The target is a winged helix-turn-helix transcriptional regulator from Streptomyces.

Target sequence: MIGRRWTGSVVQAAGQGARRFSEYRAMIEGISDRLLSQRLKELEAAGLIDRAVVPSTPVQILYQLTPDGQALVDALLPLAQWSQRRSGYRGGSRLPAA

Starting antibody Fv, with heavy (HC) and light (LC) chains each numbered sequentially: VH: QVQLQESGPGLVKPSETLSLTCTVSGFSISLETLHWVRQAPGKGLEWLGVIRVKIGPEYNTPFTSRLTISVDTSKNQFSLKLSSVTAADTAVYYCARGTISIADHWGQGTLVTVSS VL: EIVLTQSPDFQSVTPKEKVTITCRASQSVRSYLHWYQQKPDQSPKLLIKHASTLESGIPSRFSGSGSGTDFTLTINSLEAEDAATYYCQQVGHYPFTFGQGTKLEIK

Backbone model:
């Protein structure tokens, strides 16, 4: 599931605070709306993202990490940090090379 | 060792703009979110807003017309500006970092008094 | 806006007793509720995230439970250093909101 195309990007976007569909869309370059919708559905079915309807004007639909989804993000953080250090000079990261 | 430090003037005149800076060290702010929370003397905690560095801010409803939260990634700094202040804005102001929903590290807080 | 109502507002407690603090939400926040501790003249400190997950470094005498609208923070065998004000926070819906606080004192 996590190894599917763009699934990791959706989880990462959720960990960085994306909740609205448009926020995920803007953060994940190259993903189509159909594929994003499909990935969010899959993550919801897996219990990692929760789809909530907020009764507001206008009505809002939010996709946010569940407790299990947050635990997944937390477990992936060391890997993401390691990966960023190896490529960090390209991105201008402020994390020090260890 | 994540550190957050609020700074700014401790006294602001009514009707003016309250400006605060949160300086961050020990982590990259380009991947994080930052909350602003305040606490009036003897009162409870009030969430002001959050900034998600890659997405933008969300504000508590009563503050949407007066509050601006911003980030300067080159300086590892977050800013809060609250316009048209009154005595009701007297509080300790905290910045806190974490994910959008979780504030796991807090600054020491800074008291801002609104008084003539 | 979701209103969180804590109970009690204040409690004076003997050391080693069990303490229960409740937080009731005006509408469901599912599991998107956190608990914070604030000691006098200190910043808030995260205790419990997502209703029941203990934050790293927090003593195991603290636990949380609940979902939907009714949540409970439990301190088994209260210690003197637990004298503080406790806040729940919901993060299921914008704007995020805090409960009014529960102050615990030690007899």
């Amino acid at each position: 599931m996590i190894g599917r195309r763009w699934t990791g990007s959706v989880v990462q976007a959720a960990g960085q605070g994306a909740r609205r569909f448009s926020e995920y869309r803007a953060m994940i370059e190259g993903i189509s709306d159909r594929l994003l919708s499909q990935r969010l559905k899959e993550l919801e079915a897996a219990g990692l993202i929760d789809r909530a309807v907020v009764p507001s004007t206008p009505v809002q639909i939010l996709y946010q990490l569940t407790p299990d989804g947050q635990a997944l993000v937390d477990a992936l953080l060391p890997l993401a940090q390691w990966s960023q250090r190896r490529s960090g000079y390209r991105g201008g990261s402020r994390l020090p090379a260890a | 060792q994540v550190q957050l430090q609020e700074s700014g003037p401790g006294l602001v005149k009514p009707s003016e703009t309250l400006s605060l800076t949160c300086t961050v060290s020990g982590f990259s702010i380009s991947l994080e979110t930052l909350h602003w929370v305040r606490q009036a003397p003897g009162k409870g905690l009030e969430w002001l807003g959050v900034i998600r560095v890659k997405i933008g801010p969300e504000y508590n409803t009563p503050f949407t017309s007066r509050l601006t939260i911003s980030v300067d990634t080159s300086k590892n700094q977050f800013s809060l500006k609250l316009s048209s202040v009154t005595a009701a804005d007297t509080a300790v102001y905290y910045c806190a970092r974490g994910t959008i929903s979780i504030a796991d590290h807090w600054g020491q807080g800074t008291l801002v008094t609104v008084s003539s | 806006e979701i209103v969180l109502t804590q109970s009690p507002d204040f409690q004076s407690v003997t050391p080693k007793e069990k303490v229960t603090i409740t937080c009731r939400a005006s509408q469901s926040v599912r599991s998107y509720l956190h608990w914070y501790q604030q000691k006098p003249d200190q910043s808030p400190k995260l205790l419990i995230k997502h209703a029941s997950t203990l934050e790293s470094g927090i003593p195991s005498r603290f636990s949380g439970s609940g979902s939907g609208t009714d949540f409970t923070l439990t301190i088994n065998s209260l210690e003197a250093e637990d004298a503080a004000t406790y806040y729940c926070q919901q993060v299921g819906h914008y704007p995020f909101t805090f409960g009014q606080g529960t102050k615990l004192e030690i007899k």

All structures and binding outcomes here are model predictions, so experiments might show something different.

## Round 1

Q: Is complex formation with the target favoured or disfavoured by LC Y32R?

A: Strongly disfavoured, the model predicts. In CDR-L1, tyrosine lies against target D50, Q64, L65 and T66, hydrogen bonding to D50 and the L65 backbone. Arginine could in principle pair with D50, but this variant cannot be placed reliably. The ring's shape and hydroxyl probably suit the patch better than a flexible charge.

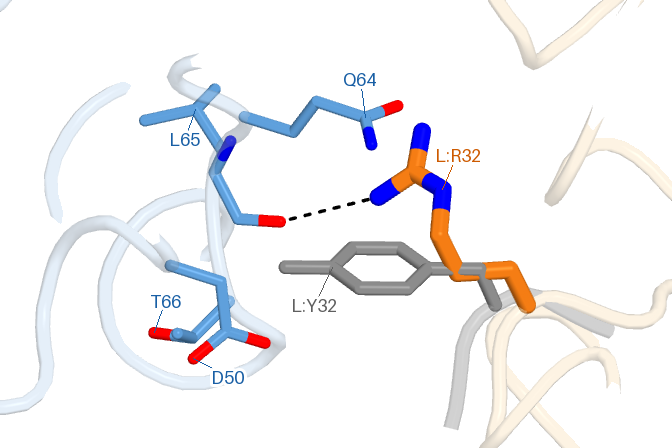
LC Y32R beside target D50, Q64, L65 and T66, with the old side chain gray, the new one orange and target residues blue. In every panel, a dashed line is a polar contact in that particular model; the text counts only contacts that most of the models share.

## Round 2

Q: Does LC G92F strengthen how the binder holds onto the target?

A: Yes, predicted binding strengthens, and the mutation is carried forward. Glycine in CDR-L3 offers only a backbone hydrogen bond to target Q64. Phenylalanine keeps it, adds another to target R19 and rests on target A52. LC R30 also reaches A52, while LC Y32 leaves target T66. The new contacts may be one way to steady this loop.

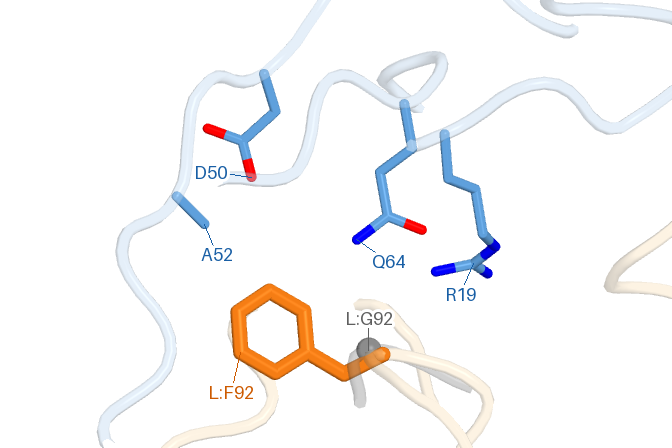
LC G92F with target R19, D50, A52 and Q64.

## Round 3

Q: Would LC F92K be preferred over the best design so far for engaging the target?

A: No, the phenylalanine version is predicted to bind far better. Lysine keeps the backbone bonds, but both it and LC R30 lose touch with target A52. A positive charge near target R19 and LC R30 may add to the cost.

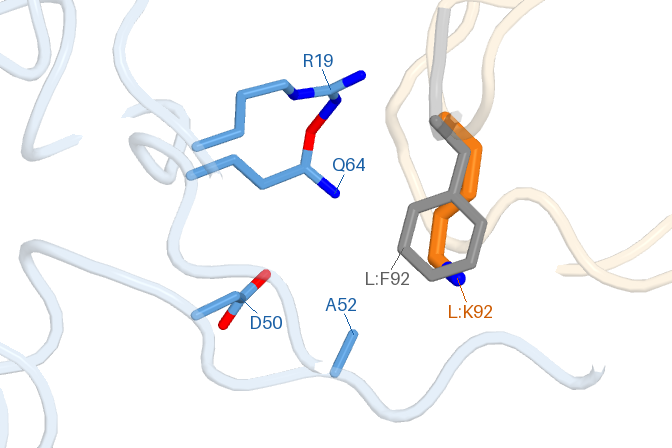
LC F92K with target R19, D50, A52 and Q64.

## Round 4

Q: What is the expected affinity change for HC S30T?

A: None to speak of is predicted, so serine stays. In CDR-H1 it only grazes target Q16. Threonine bonds to Q16 through its backbone and hydrogen bonds to target Q84, while HC I100 meets target G15. Such bonds may merely replace bonds to water.

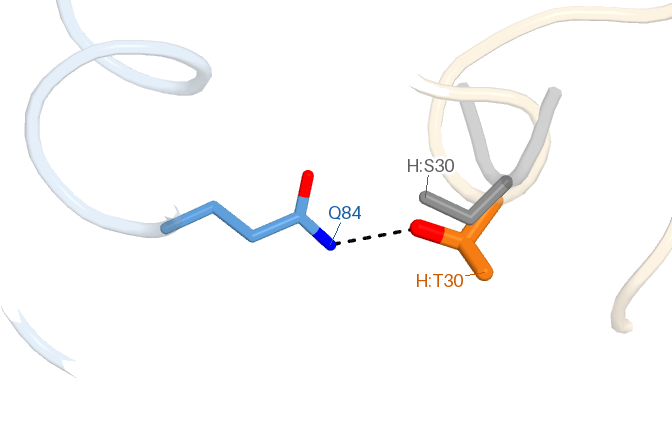
HC S30T with target Q84.

## Round 5

Q: Imagine the best design so far with only LC V91T changed. How would its affinity compare?

A: Predicted affinity is comparable, and valine stays. This CDR-L3 position bonds to target R19 through its backbone, which either residue can supply. LC R30 loses contact with target A52 at no evident cost.

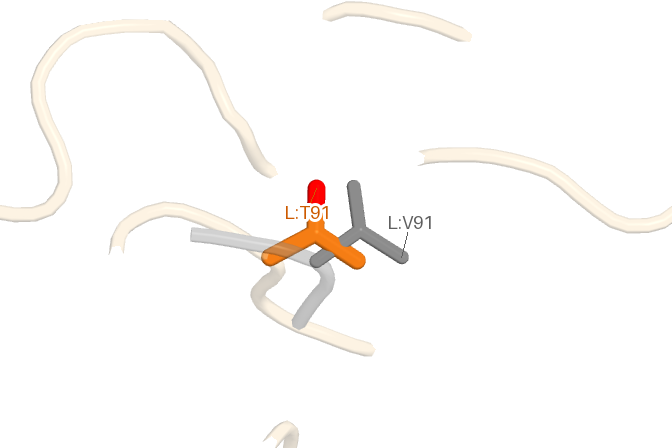
LC V91T, with no target residue near enough to draw.

## Round 6

Q: Is complex formation favoured or disfavoured by LC S31R?

A: Neither, in the model, so serine remains. It has no stable contact with the target, and arginine at this CDR-L1 site merely brushes target P67, which offers no partner for its charge.

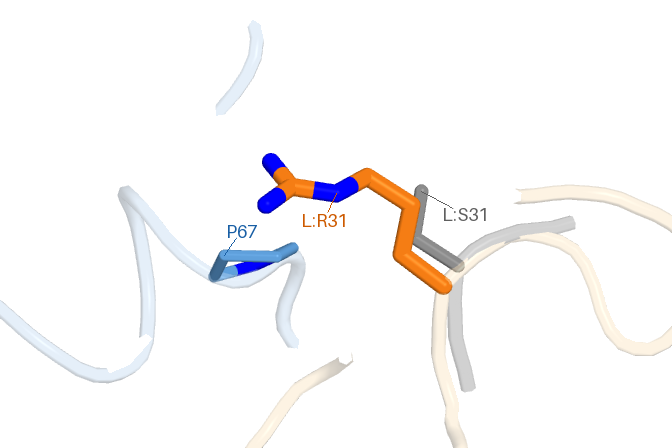
LC S31R with target P67.

## Round 7

Q: Does HC S30H strengthen the binder's hold?

A: No, predicted binding stays roughly where it was, and serine is kept. Histidine trades a faint touch on target Q16 for contact with L77 and a hydrogen bond to Q84. As with threonine, extra contacts here bring no clear benefit.

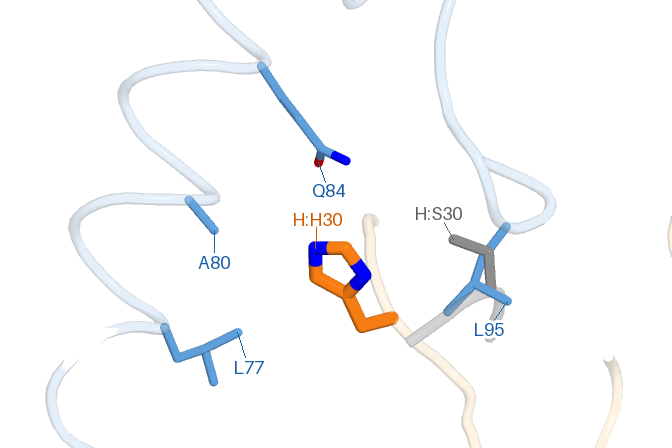
HC S30H with target L77, A80, Q84 and L95.

## Round 8

Q: Would LC F92T be preferred over the best design so far?

A: No, the phenylalanine version is expected to bind better. Threonine retains the backbone bonds to target R19 and Q64, but neither it nor LC R30 touches target A52. HC I100 gains contact with target G15. A short, branched side chain may fit this loop less well.

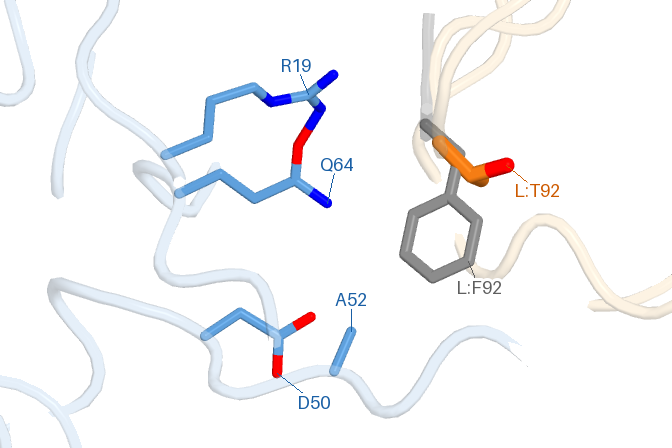
LC F92T with target R19, D50, A52 and Q64.

## Round 9

Q: What affinity change is expected for HC I55K?

A: A large predicted decrease, so isoleucine stays. From CDR-H2 it nestles against target G17, A18, E23 and M27, whereas the lysine variant yields no trustworthy arrangement. Despite E23, this largely nonpolar patch probably accommodates a charge poorly.

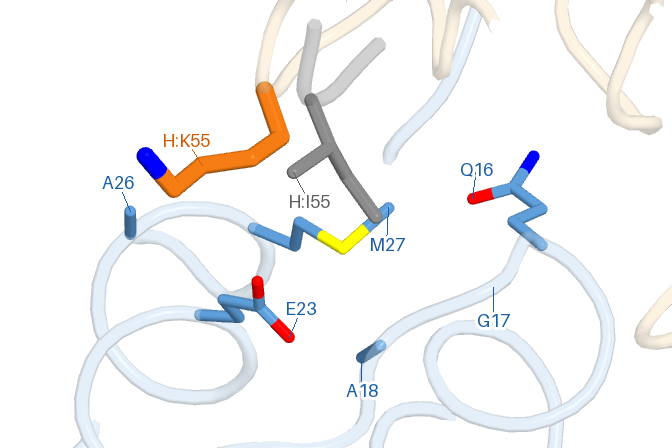
HC I55K with target Q16, G17, A18, E23, A26 and M27.

## Round 10

Q: Suppose only LC R30K is changed. How would affinity compare with the best design so far?

A: It is roughly unchanged in the model, and arginine stays. Both residues form a salt bridge from CDR-L1 to target D50, though lysine leans on D50 instead of A52. The shared positive charge appears sufficient.

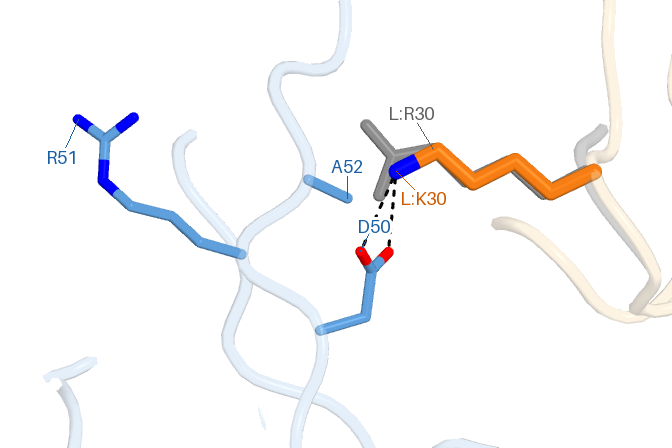
LC R30K with target D50, R51 and A52.

## Round 11

Q: Is complex formation favoured or disfavoured by HC R52G?

A: Disfavoured, by prediction, so arginine remains. This CDR-H2 residue forms a salt bridge with target E23, lies against G17 and bonds to its backbone, despite the like charge of target R20 nearby. Glycine gives all this up, and a new salt bridge between LC K49 and target D74 apparently cannot compensate.

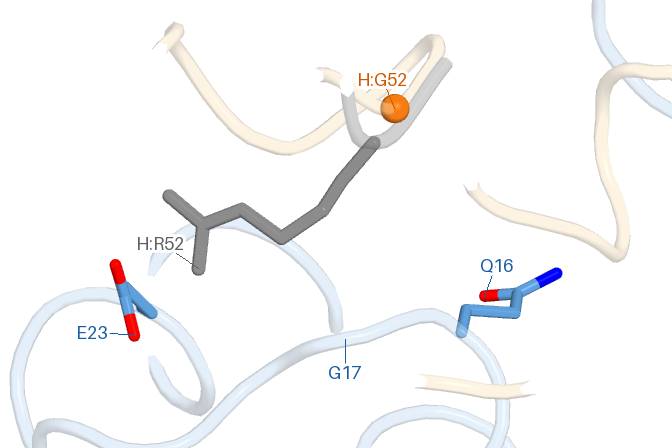
HC R52G with target Q16, G17 and E23.

## Round 12

Q: Does LC F92S strengthen the hold on the target?

A: No, modelled binding gets weaker, and phenylalanine stays. Serine keeps the backbone bond to target R19 but loses the one to Q64, along with the A52 contact. So small a side chain may leave the loop less well seated.

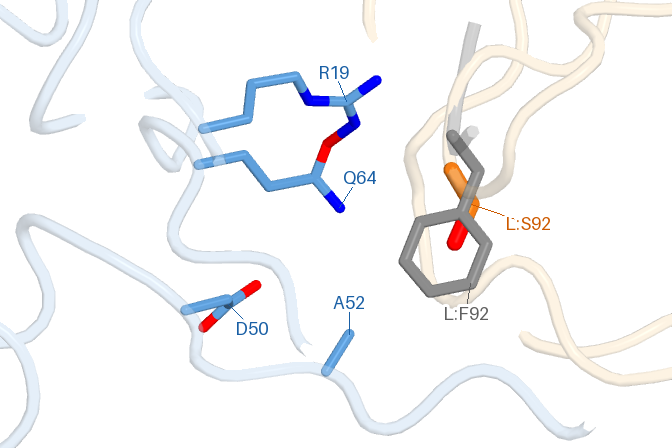
LC F92S with target R19, D50, A52 and Q64.

## Round 13

Q: Would HC E32Y be preferred over the best design so far?

A: Yes, it is predicted to bind better, and it joins LC G92F. Glutamate in CDR-H1 makes no lasting target contact, while tyrosine settles against target L77. Covering that hydrophobic side chain with a ring plausibly explains the gain, even as HC I100 loses contact with target G17.

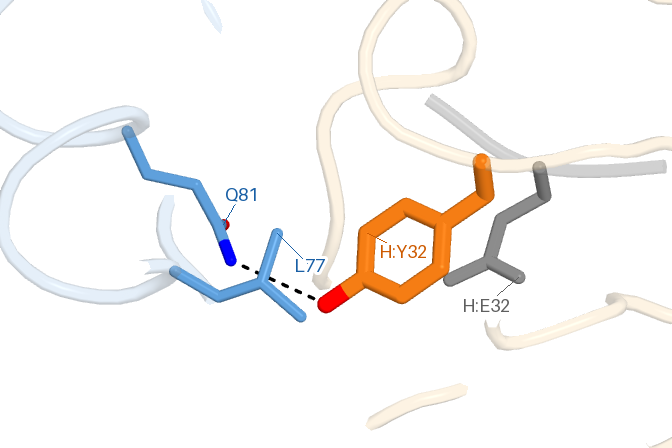
HC E32Y with target L77 and Q81.

## Round 14

Q: What is the expected affinity change for HC I100G?

A: A predicted increase, and the mutation is kept. Isoleucine in CDR-H3 touches target L65, whereas glycine makes a backbone-to-backbone hydrogen bond with target G15. Removing the side chain may let the loop bend closer. Other contacts shift too: HC T33 meets target Q16, HC L31 leaves target L77, and HC I55 leaves target G17 and A18.

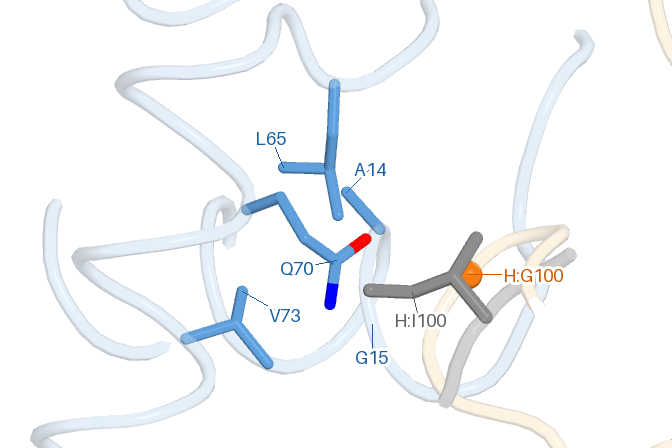
HC I100G with target A14, G15, L65, Q70 and V73.

## Round 15

Q: Imagine a version differing from the best design so far only by HC K54Y. How would its affinity compare?

A: Computed affinity is comparable, so lysine stays. Both CDR-H2 residues touch target M27. Tyrosine also meets target G92 and bonds to its backbone, and HC I55 regains target G17 and A18. The contacts do not explain the lack of gain.

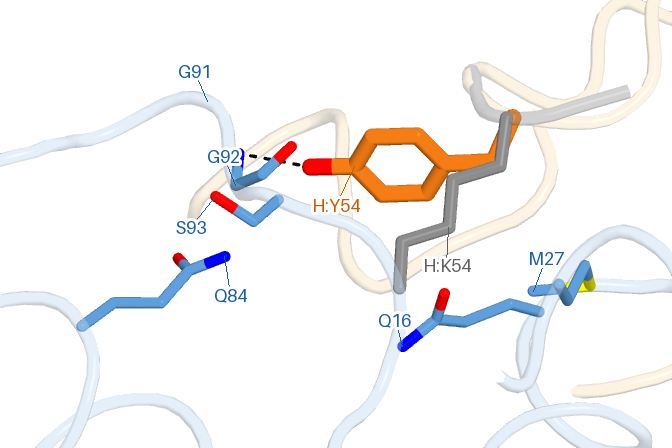
HC K54Y with target Q16, M27, Q84, G91, G92 and S93.

## Round 16

Q: Is complex formation favoured or disfavoured by LC H50G?

A: Neither; predicted formation is essentially unaffected, and histidine stays. Its ring in CDR-L2 rests on target P67 and Q70, while glycine has no persistent contact, suggesting that the ring contributes little overall.

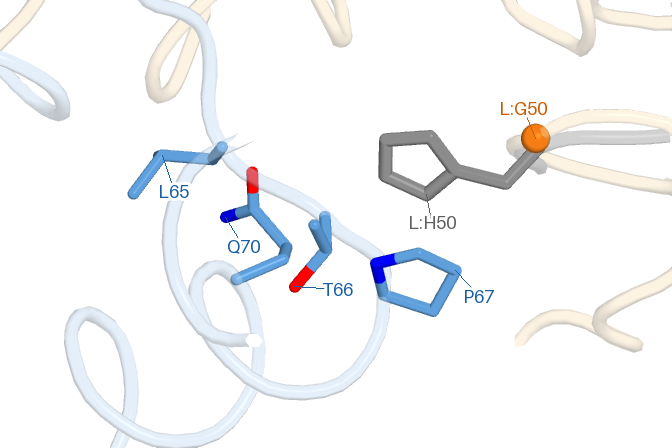
LC H50G with target L65, T66, P67 and Q70.

## Round 17

Q: Does LC F92N strengthen the binder's hold?

A: No, predicted binding stays about level, and phenylalanine is retained. Asparagine preserves the backbone bonds to target R19 and Q64 but lacks the ring's contacts with A52 and, in this design, V54. LC Y32 also stops resting against target D50. A ring is thus not essential here, and the contacts do not explain why asparagine is tolerated when threonine, in an earlier design, is not.

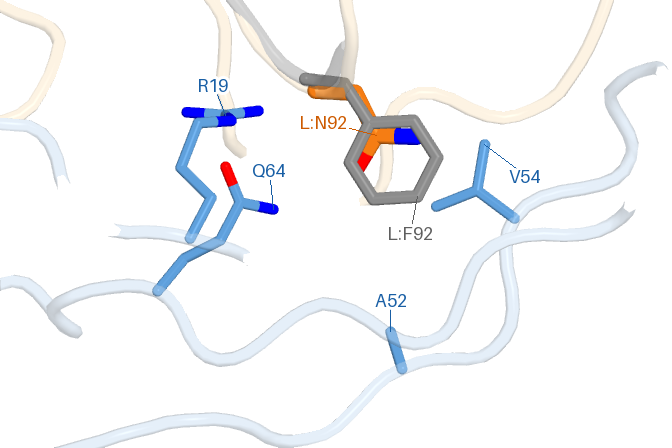
LC F92N with target R19, A52, V54 and Q64.

## What the predictions favour

The best design overall carries LC G92F, HC E32Y and HC I100G, and is predicted to bind far better than the start, with a confidently modelled interface.

Its sequence: VH: QVQLQESGPGLVKPSETLSLTCTVSGFSISLYTLHWVRQAPGKGLEWLGVIRVKIGPEYNTPFTSRLTISVDTSKNQFSLKLSSVTAADTAVYYCARGTGSIADHWGQGTLVTVSS VL: EIVLTQSPDFQSVTPKEKVTITCRASQSVRSYLHWYQQKPDQSPKLLIKHASTLESGIPSRFSGSGSGTDFTLTINSLEAEDAATYYCQQVFHYPFTFGQGTKLEIK

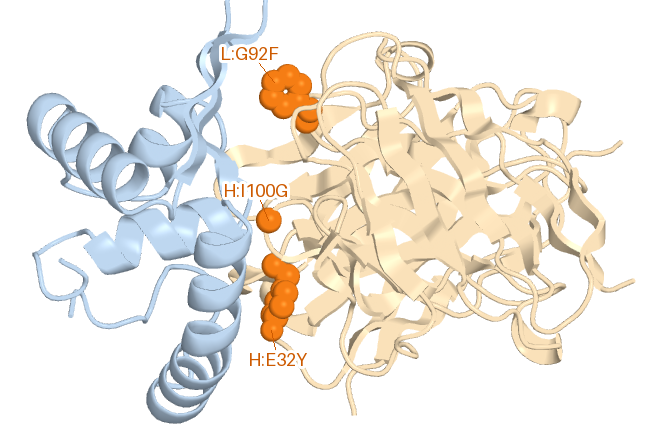
The whole final complex, with the target pale blue, the binder pale orange and side chains that differ from the start as orange spheres.

On the heavy chain, the predictions favour arginine at 52 to pair with target E23, a hydrophobic residue at 55 against target M27, tyrosine at 32 over target L77, and glycine at 100 for a backbone bond to target G15.

On the light chain, they favour tyrosine at 32 against target D50, Q64 and L65, with either arginine or lysine at 30 beside D50. LC 92 does best with phenylalanine or asparagine, its backbone bonded to target R19 and Q64.

The predictions argue against a positive charge at LC 32, LC 92 or HC 55, against glycine, serine or threonine at LC 92, and against removing the HC R52 side chain. The mutations tried at HC 30, HC 54, LC 31, LC 50 and LC 91 make little predicted difference, even when they add contacts.